The surface covered by this binder lay mostly on the helices of a Flavobacterium plasmid stabilization protein, with a short stretch of strand at one edge. Lysines were scattered across it, among aromatic and aliphatic side chains. The binder was a nanobody of 118 residues.

Target sequence: MGLKIYWTDSAKIEVKSIYVFFKRETSAVVAKKFIKEITDQVKLLIDQPYLGKVDQQLIGSSREFRHLIYGNYKIIYWLNIDNDQVEIWDVFDCRQEPLKIKRTK

Starting nanobody: QVQLVESGGGLVQAGGSLRLSCAASGSSISYYNMGWYRQAPGKQRDFLAVIDIDGDTKYADSVKGRFTISRDNAKNTAYLQMNSLKVEDTAVYYCAASFFSPPEFAYWGQGTQVTVSS

All structures and outcomes here were computed by a model, and none was measured. Residues are numbered sequentially along each chain, without an antibody numbering scheme. Every substitution was made in the nanobody, and each variant was built on and compared with the reference, the best design up to that point.

## Variant 1

Y31→F/L substitution sites lay in CDR1 and CDR3: the full change was Y31→F/F99→L. Y31 had rested against target K12, I13 and K16, and F99 against target W7, K12 and V15. The result was a predicted gain, and this variant became the reference.

F31 kept the tyrosine's partners, while the smaller L99 let go of V15. The neighbouring binder residue F100 left target Y19 and picked up W7, K12 and T39. The leucine may have made room for this repacking, but its effect could not be separated from that of removing the hydroxyl at 31.

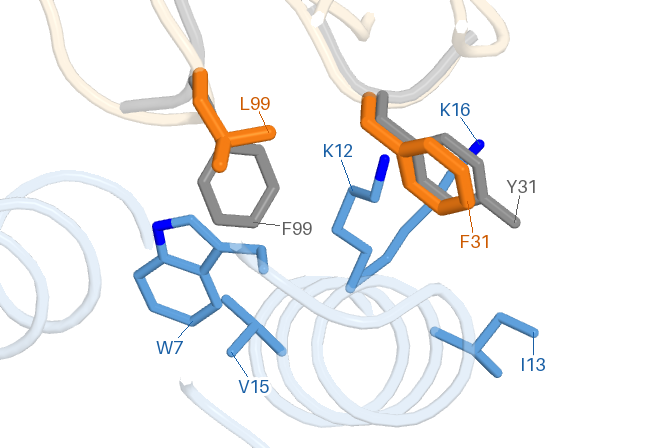
Y31→F/F99→L near target W7, K12, I13, V15 and K16, with old side chains in gray, new ones in orange and target residues in blue. The close-ups each come from a single predicted structure, whose polar contacts are dashed; a bond that most other predictions lack is treated as absent in the text.

## Variant 2

A106→R replaced a CDR3 alanine that had no lasting contact with the target. Predicted binding was weaker, and the reference stood. The arginine found no partner either, so contacts did not explain the loss. Extra positive charge may have been unwelcome near so many lysines.

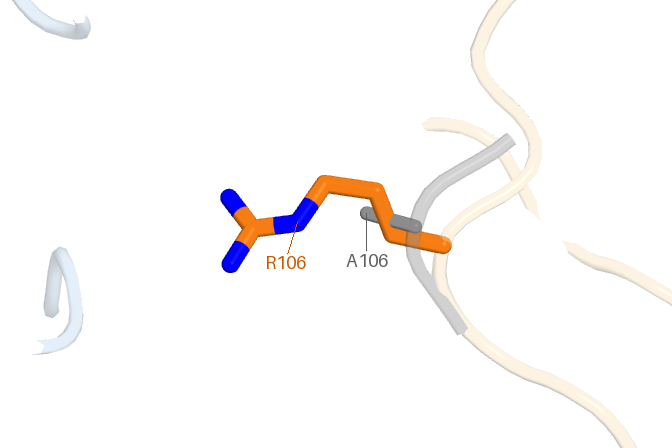
A106→R, with no target residue near enough to be drawn.

## Variant 3

M34→I exchanged one hydrophobic side chain for another at a CDR1 position that did not engage the target. Predicted binding was essentially unchanged, and methionine was retained. The isoleucine also stayed clear of the target, consistent with a position that had little part in recognition.

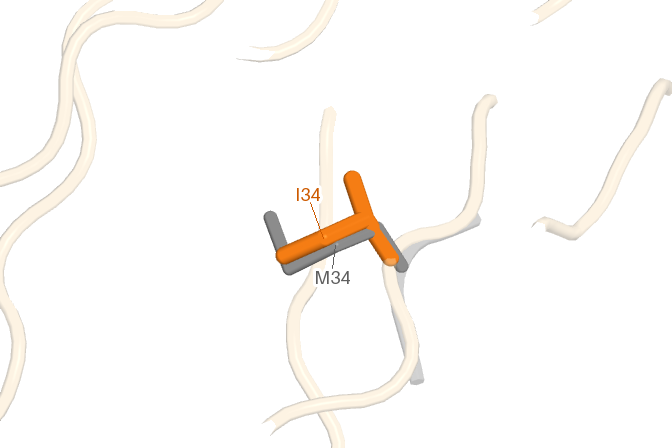
M34→I, with no target residue within drawing range.

## Variant 4

In I53→N/Y107→D, the CDR2 isoleucine had packed against target Y19, and the CDR3 tyrosine had only grazed target I5. A large predicted loss followed, and both substitutions were dropped. The model could no longer place the nanobody with confidence. A polar amide was plausibly a poor cover for the Y19 ring, although removing Y107 could also have disturbed CDR3.

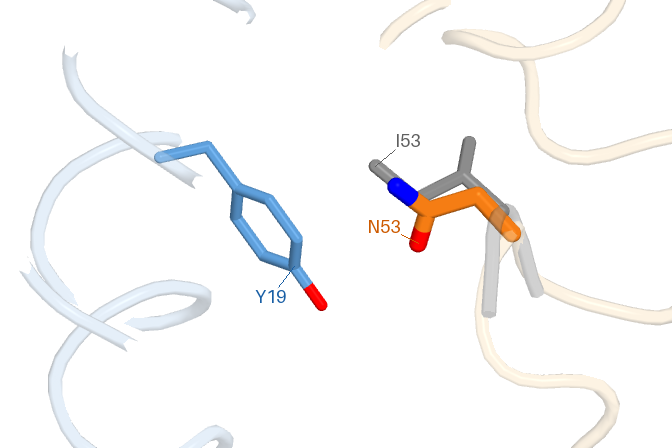
I53→N beside target Y19.

## Variant 5

S30→E/D52→Y/F100→Y/S101→Y touched all three loops. S30 had made a backbone hydrogen bond with target K16, and D52 a salt bridge with target K32. F100 had lain against target W7, K12, V15, I35 and T39, and S101 against target K36. The combination gave weaker predicted binding and was set aside.

E30 formed a salt bridge with K16, while Y52 only brushed K32, which now paired with binder D56. Y100 shifted to target T39 and K43, Y101 met K32 and I35, and binder P102 reached K36. The new contacts apparently did not make up for withdrawing the ring at 100 from the hydrophobic patch around W7 and V15.

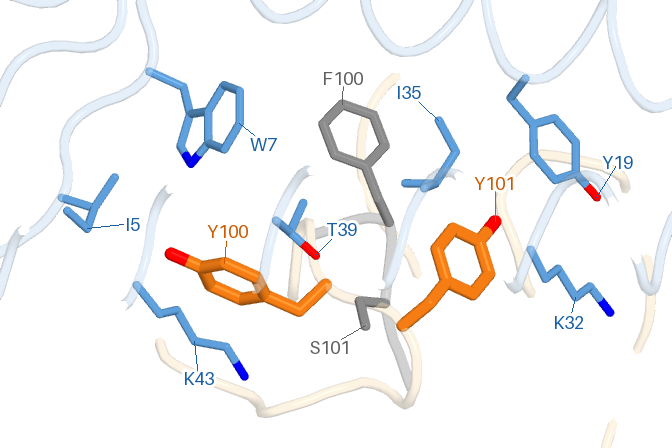
F100→Y/S101→Y among target I5, W7, Y19, K32, I35, T39 and K43.

## Variant 6

I53→V/F100→Y shortened the side chain on target Y19 and added a hydroxyl to the ring lying on target W7, K12, V15, I35 and T39. Predicted binding was much weaker, so the reference was kept. No reliable pose emerged. Valine may have reached Y19 less well, or the hydroxyl may have been costly to bury without a hydrogen-bond partner.

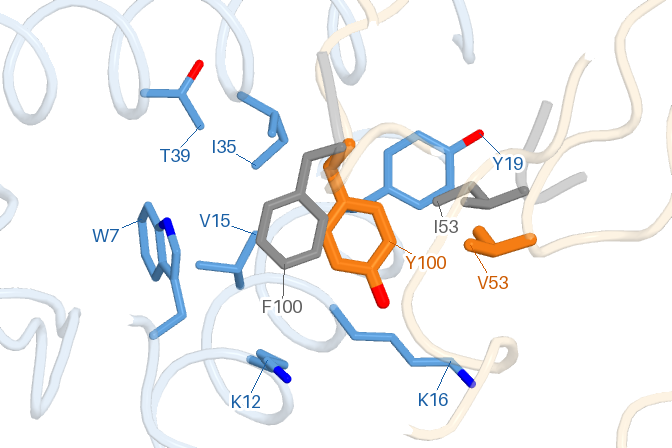
I53→V/F100→Y with target W7, K12, V15, K16, Y19, I35 and T39.

## Variant 7

D52→E/D54→R altered the aspartates of CDR2 on either side of I53. D52 had paired with target K32, while D54 had paired with target K23 and hydrogen-bonded to target Y19, packing against both. This brought a large predicted loss and was not carried forward.

The binding geometry became uncertain. Glutamate preserved the charge at 52, but arginine reversed it at 54, making repulsion from K23 the likelier cause.

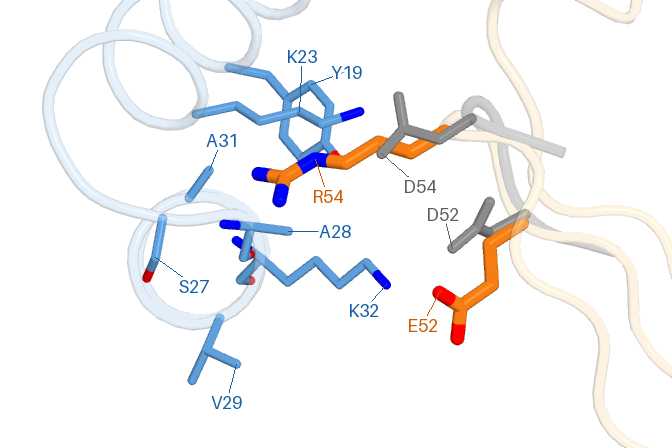
D52→E/D54→R laid onto the reference pose, near target Y19, K23, A28 and K32.

## Variant 8

N33→D/P102→E/P103→D/A106→R changed one CDR1 residue and three in CDR3, none of which had been in steady contact with the target. Predicted binding was stronger, and the reference now carried all four substitutions.

D103 formed a salt bridge with target K36, and E102 lightly touched target T39 and K43, although binder E104 lost its bridge to K43. D33 and R106 made no stable contacts. The added acids probably complemented the lysines, and replacing the prolines may have let the loop adjust. Since A106→R alone had given a predicted loss, it may simply have been a passenger.

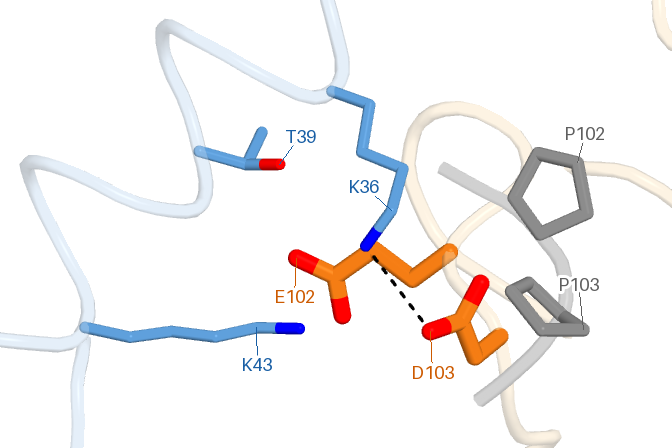
P102→E/P103→D near target K36, T39 and K43.

## Variant 9

Y32→T/D54→G/L99→V/D103→R replaced residues along the length of the interface. Y32 had skimmed target K12, D54 had held target Y19 and K23, L99 had packed on target W7 and K12, and D103 had paired with target K36. The predicted loss was large, and none was kept.

No pose could be trusted. Removing the acid at K23 and facing K36 with arginine could each have been costly, as could the smaller side chains at 32 and 99.

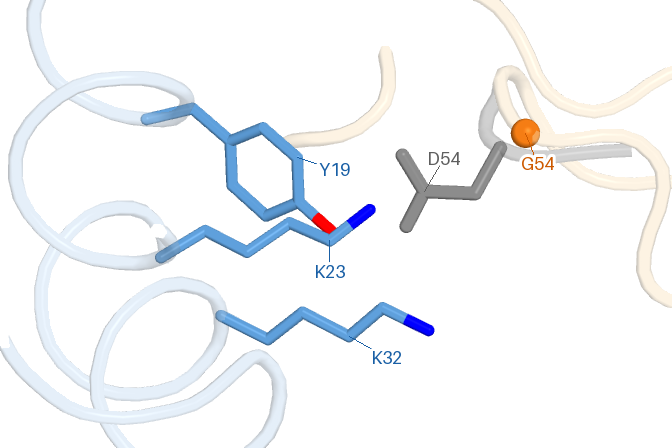
D54→G superposed on the reference pose, with target Y19, K23 and K32.

## Variant 10

Y32→Q/F100→Y changed a tyrosine in slight contact with target K12 and the phenylalanine covering target W7, K12, V15, I35 and T39. Predicted binding became far weaker, and the reference stayed.

The model did not settle on a complex. Every variant with Y100 had now given a predicted loss, suggesting that a hydroxyl suited this position poorly, but it had always come with other substitutions.

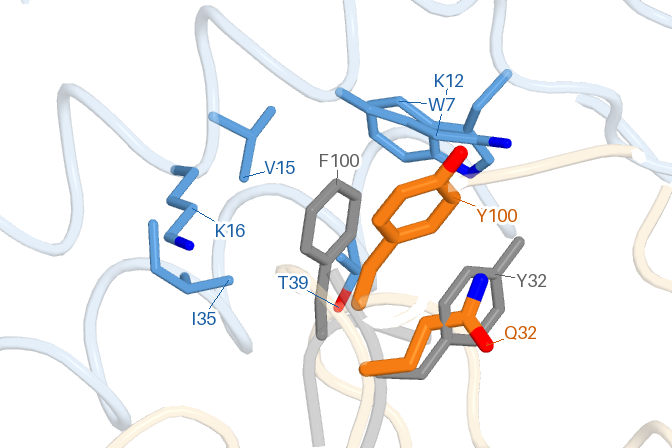
Y32→Q/F100→Y laid onto the reference pose, near target W7, K12, V15, K16, I35 and T39.

## Variant 11

F31→R replaced the CDR1 ring that rested on target K12, I13 and K16. This single substitution caused a large predicted loss and was discarded.

The nanobody had no dependable placement afterwards. A lysine has a hydrocarbon stem that can pack against a ring, but its tip is positively charged. Arginine probably gave up that packing while bringing a like charge between K12 and K16.

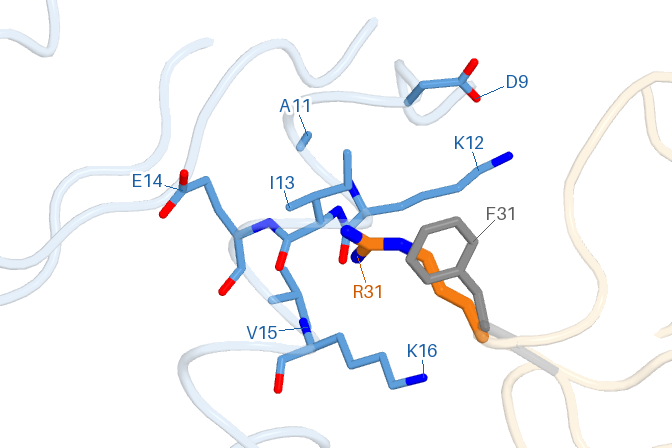
F31→R superposed on the reference pose, with target residues including D9, K12, I13 and K16.

## Variant 12

In F31→E/I53→V/D54→Y/D103→E, F31 had covered target K12, I13 and K16, and I53 had covered target Y19. D54 had bonded to Y19 and target K23, and D103 to target K36. Much weaker predicted binding left the reference in place.

Without a confident pose, no cause could be singled out. An acid at 31 might have seemed suited to the lysines, but it removed the hydrophobic face on I13, and tyrosine at 54 could not form a salt bridge.

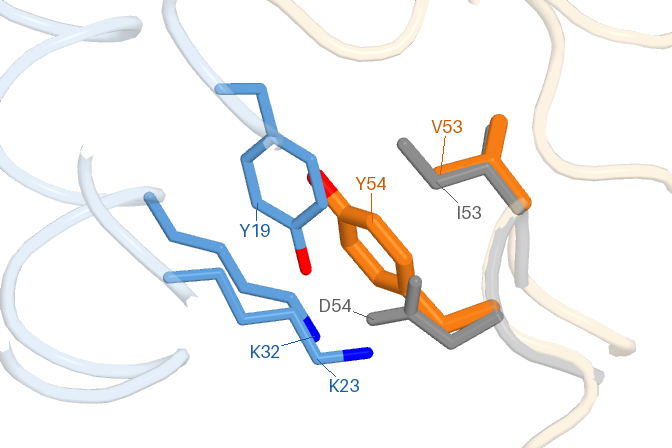
I53→V/D54→Y laid onto the reference pose, beside target Y19, K23 and K32.

## Variant 13

S30→N/F31→I/I53→H/E102→S spanned the three loops. S30 had bonded through the backbone to target K16, F31 had packed on target K12, I13 and K16, I53 had lain on target Y19, and E102 had grazed target T39 and K43. The outcome was a large predicted loss, and the set was rejected.

The resulting arrangement was too uncertain to read. Branched isoleucine may have fitted less well than a flat ring at 31, and histidine may have been too polar at 53.

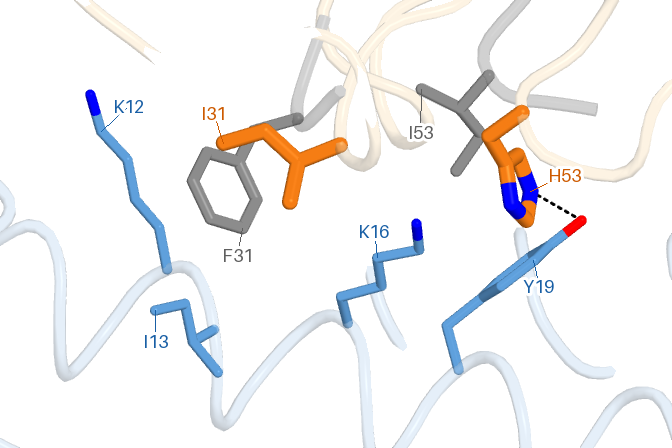
F31→I/I53→H near target K12, I13, K16 and Y19.

## Variant 14

F31→Y/D103→P restored two starting residues, replacing the ring on target K12, I13 and K16 and the acid paired with target K36. Predicted binding weakened, so F31 and D103 were retained.

Y31 kept the same partners, whereas P103 made no lasting contact. The missing salt bridge was the most visible explanation, though the hydroxyl at 31 might also have contributed.

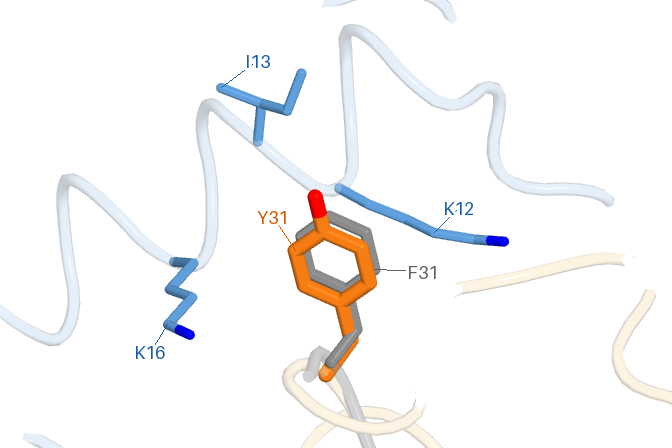
F31→Y against target K12, I13 and K16.

## Variant 15

S27→N enlarged a CDR1 residue that hydrogen-bonded to target K12. It produced a large predicted loss, and serine stayed.

Asparagine still made a hydrogen bond to K12, so the contacts did not account for the result. The larger side chain may have strained the loop, and keeping the bond was evidently no guarantee of an equivalent fit.

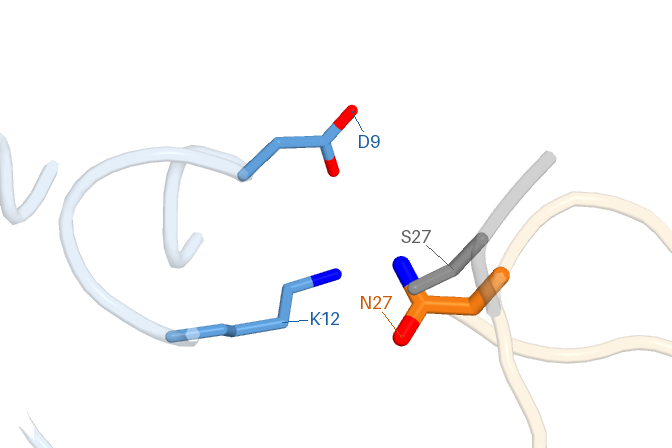
S27→N near target D9 and K12.

## Variant 16

F31→Y/M34→I/K58→E/L99→F restored the starting aromatics and changed two residues without steady target contacts. F31 had packed on target K12, I13 and K16, and L99 on target W7 and K12. Predicted binding came out weaker, and the reference was unchanged.

Y31 kept its partners, and I34 and E58 stayed out of contact. F99 added target V15 and T39, binder F100 moved from W7 and K12 toward K16 and target Y19, and binder S101 met target I35. Together with variant 1, this suggested that F31 and L99 were the preferable pair, even though phenylalanine at 99 reached further.

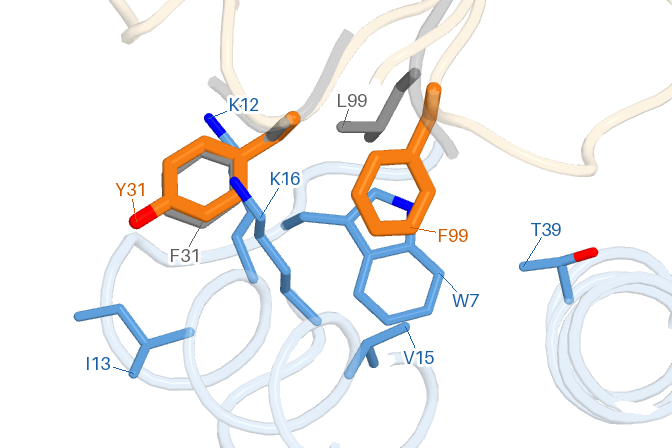
F31→Y/L99→F with target W7, K12, I13, V15, K16 and T39.

## Variant 17

S27→N/I53→G changed the serine bonded to target K12 and removed the side chain resting on target Y19. There was a large predicted loss, and neither substitution was adopted.

The model gave no convincing pose. Glycine could offer Y19 little packing surface, but S27→N had been very costly by itself, so the share due to position 53 remained unknown.

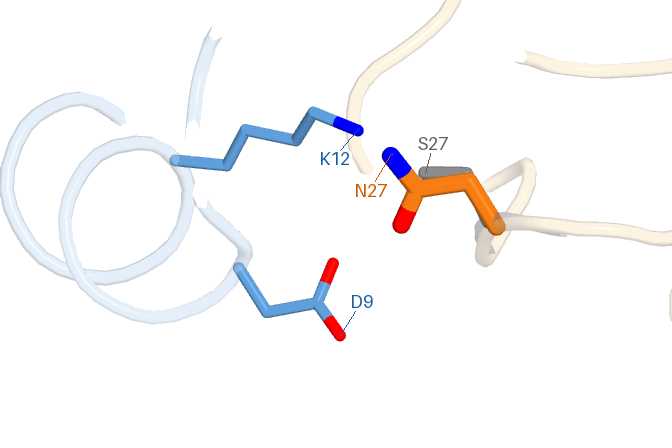
S27→N laid onto the reference pose, near target D9 and K12.

## Variant 18

S101→W put the largest aromatic side chain at a CDR3 position that had no steady target contact in the reference. The predicted gain was large, and this variant became the reference.

W101 spread over target W7, K12, V15, I35 and T39. Binder F100 gave up W7, K12 and V15 and moved onto target K16 and Y19, while binder D103 added a salt bridge with target K43. The broad indole probably filled the hydrophobic patch better and freed F100 to cover the adjoining surface. Tyrosine at 101, in the mixed background of variant 5, had reached only the I35 side of this patch.

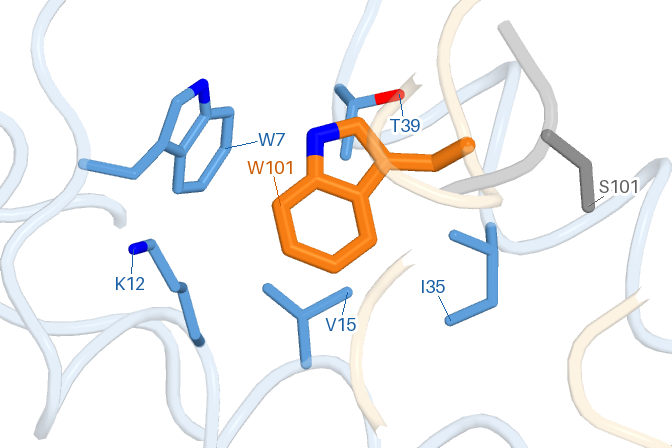
S101→W among target W7, K12, V15, I35 and T39.

## Variant 19

I29→L/L99→F/W101→G/D103→P combined a CDR1 position that lacked steady contacts with three in CDR3. L99 had packed on target W7 and K12, W101 on those and target V15, I35 and T39, and D103 had bridged target K36 and K43. The combination gave a predicted loss and was not kept.

G101 offered only a backbone hydrogen bond to T39, P103 just brushed K43, and L29 remained out of contact. F99 reached V15, binder F100 moved onto V15 and I35, and binder E102 packed on T39. This rearrangement apparently fell short of replacing the indole and the salt bridges.

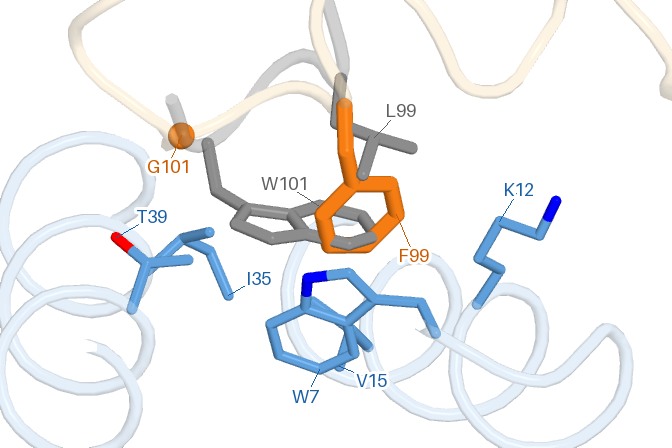
L99→F/W101→G with target W7, V15, I35 and T39.

## What the predictions favored

The best design overall was variant 18, carrying Y31→F/N33→D/F99→L/S101→W/P102→E/P103→D/A106→R. Its predicted binding was much stronger than that of the starting nanobody, and its interface was modelled with confidence.

Final nanobody: QVQLVESGGGLVQAGGSLRLSCAASGSSISFYDMGWYRQAPGKQRDFLAVIDIDGDTKYADSVKGRFTISRDNAKNTAYLQMNSLKVEDTAVYYCAASLFWEDEFRYWGQGTQVTVSS

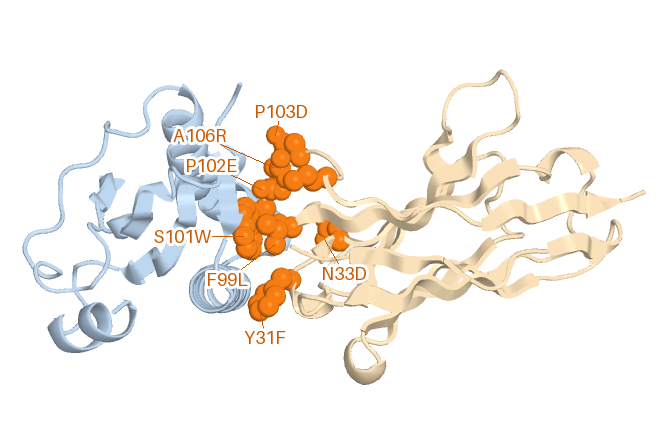
The whole final complex, with the target in pale blue, the binder in pale orange and side chains differing from the start as orange spheres.

The predictions favored hydrophobic packing at the centre of the site. The clearest case was tryptophan at binder position 101, covering target W7, V15, I35, T39 and the stem of K12. Beside it, binder L99 lay on target W7 and K12, F100 on target K16 and Y19, and F31 on target K12, I13 and K16. Binder I53 also covered Y19, and every variant replacing it gave a large predicted loss, though none changed it alone.

Around this centre, the predictions favored acids facing lysines: binder D52 with target K32, D54 with target K23 and Y19, and D103 with target K36 and K43. Binder S27 and Y32 hydrogen-bonded to target K12, the backbone bond between binder S30 and target K16 persisted, and framework Q1 met target Y6 and the backbone of W7.

The firmest things to avoid were arginine at binder position 31 and asparagine at 27, each a large predicted loss alone. Arginine at 106 was also unfavorable alone, despite remaining in the final design. On the evidence of combined substitutions, the predictions also disfavored tyrosine at 100, smaller or polar residues at 53, and removing or reversing the negative charge at 54 or 103.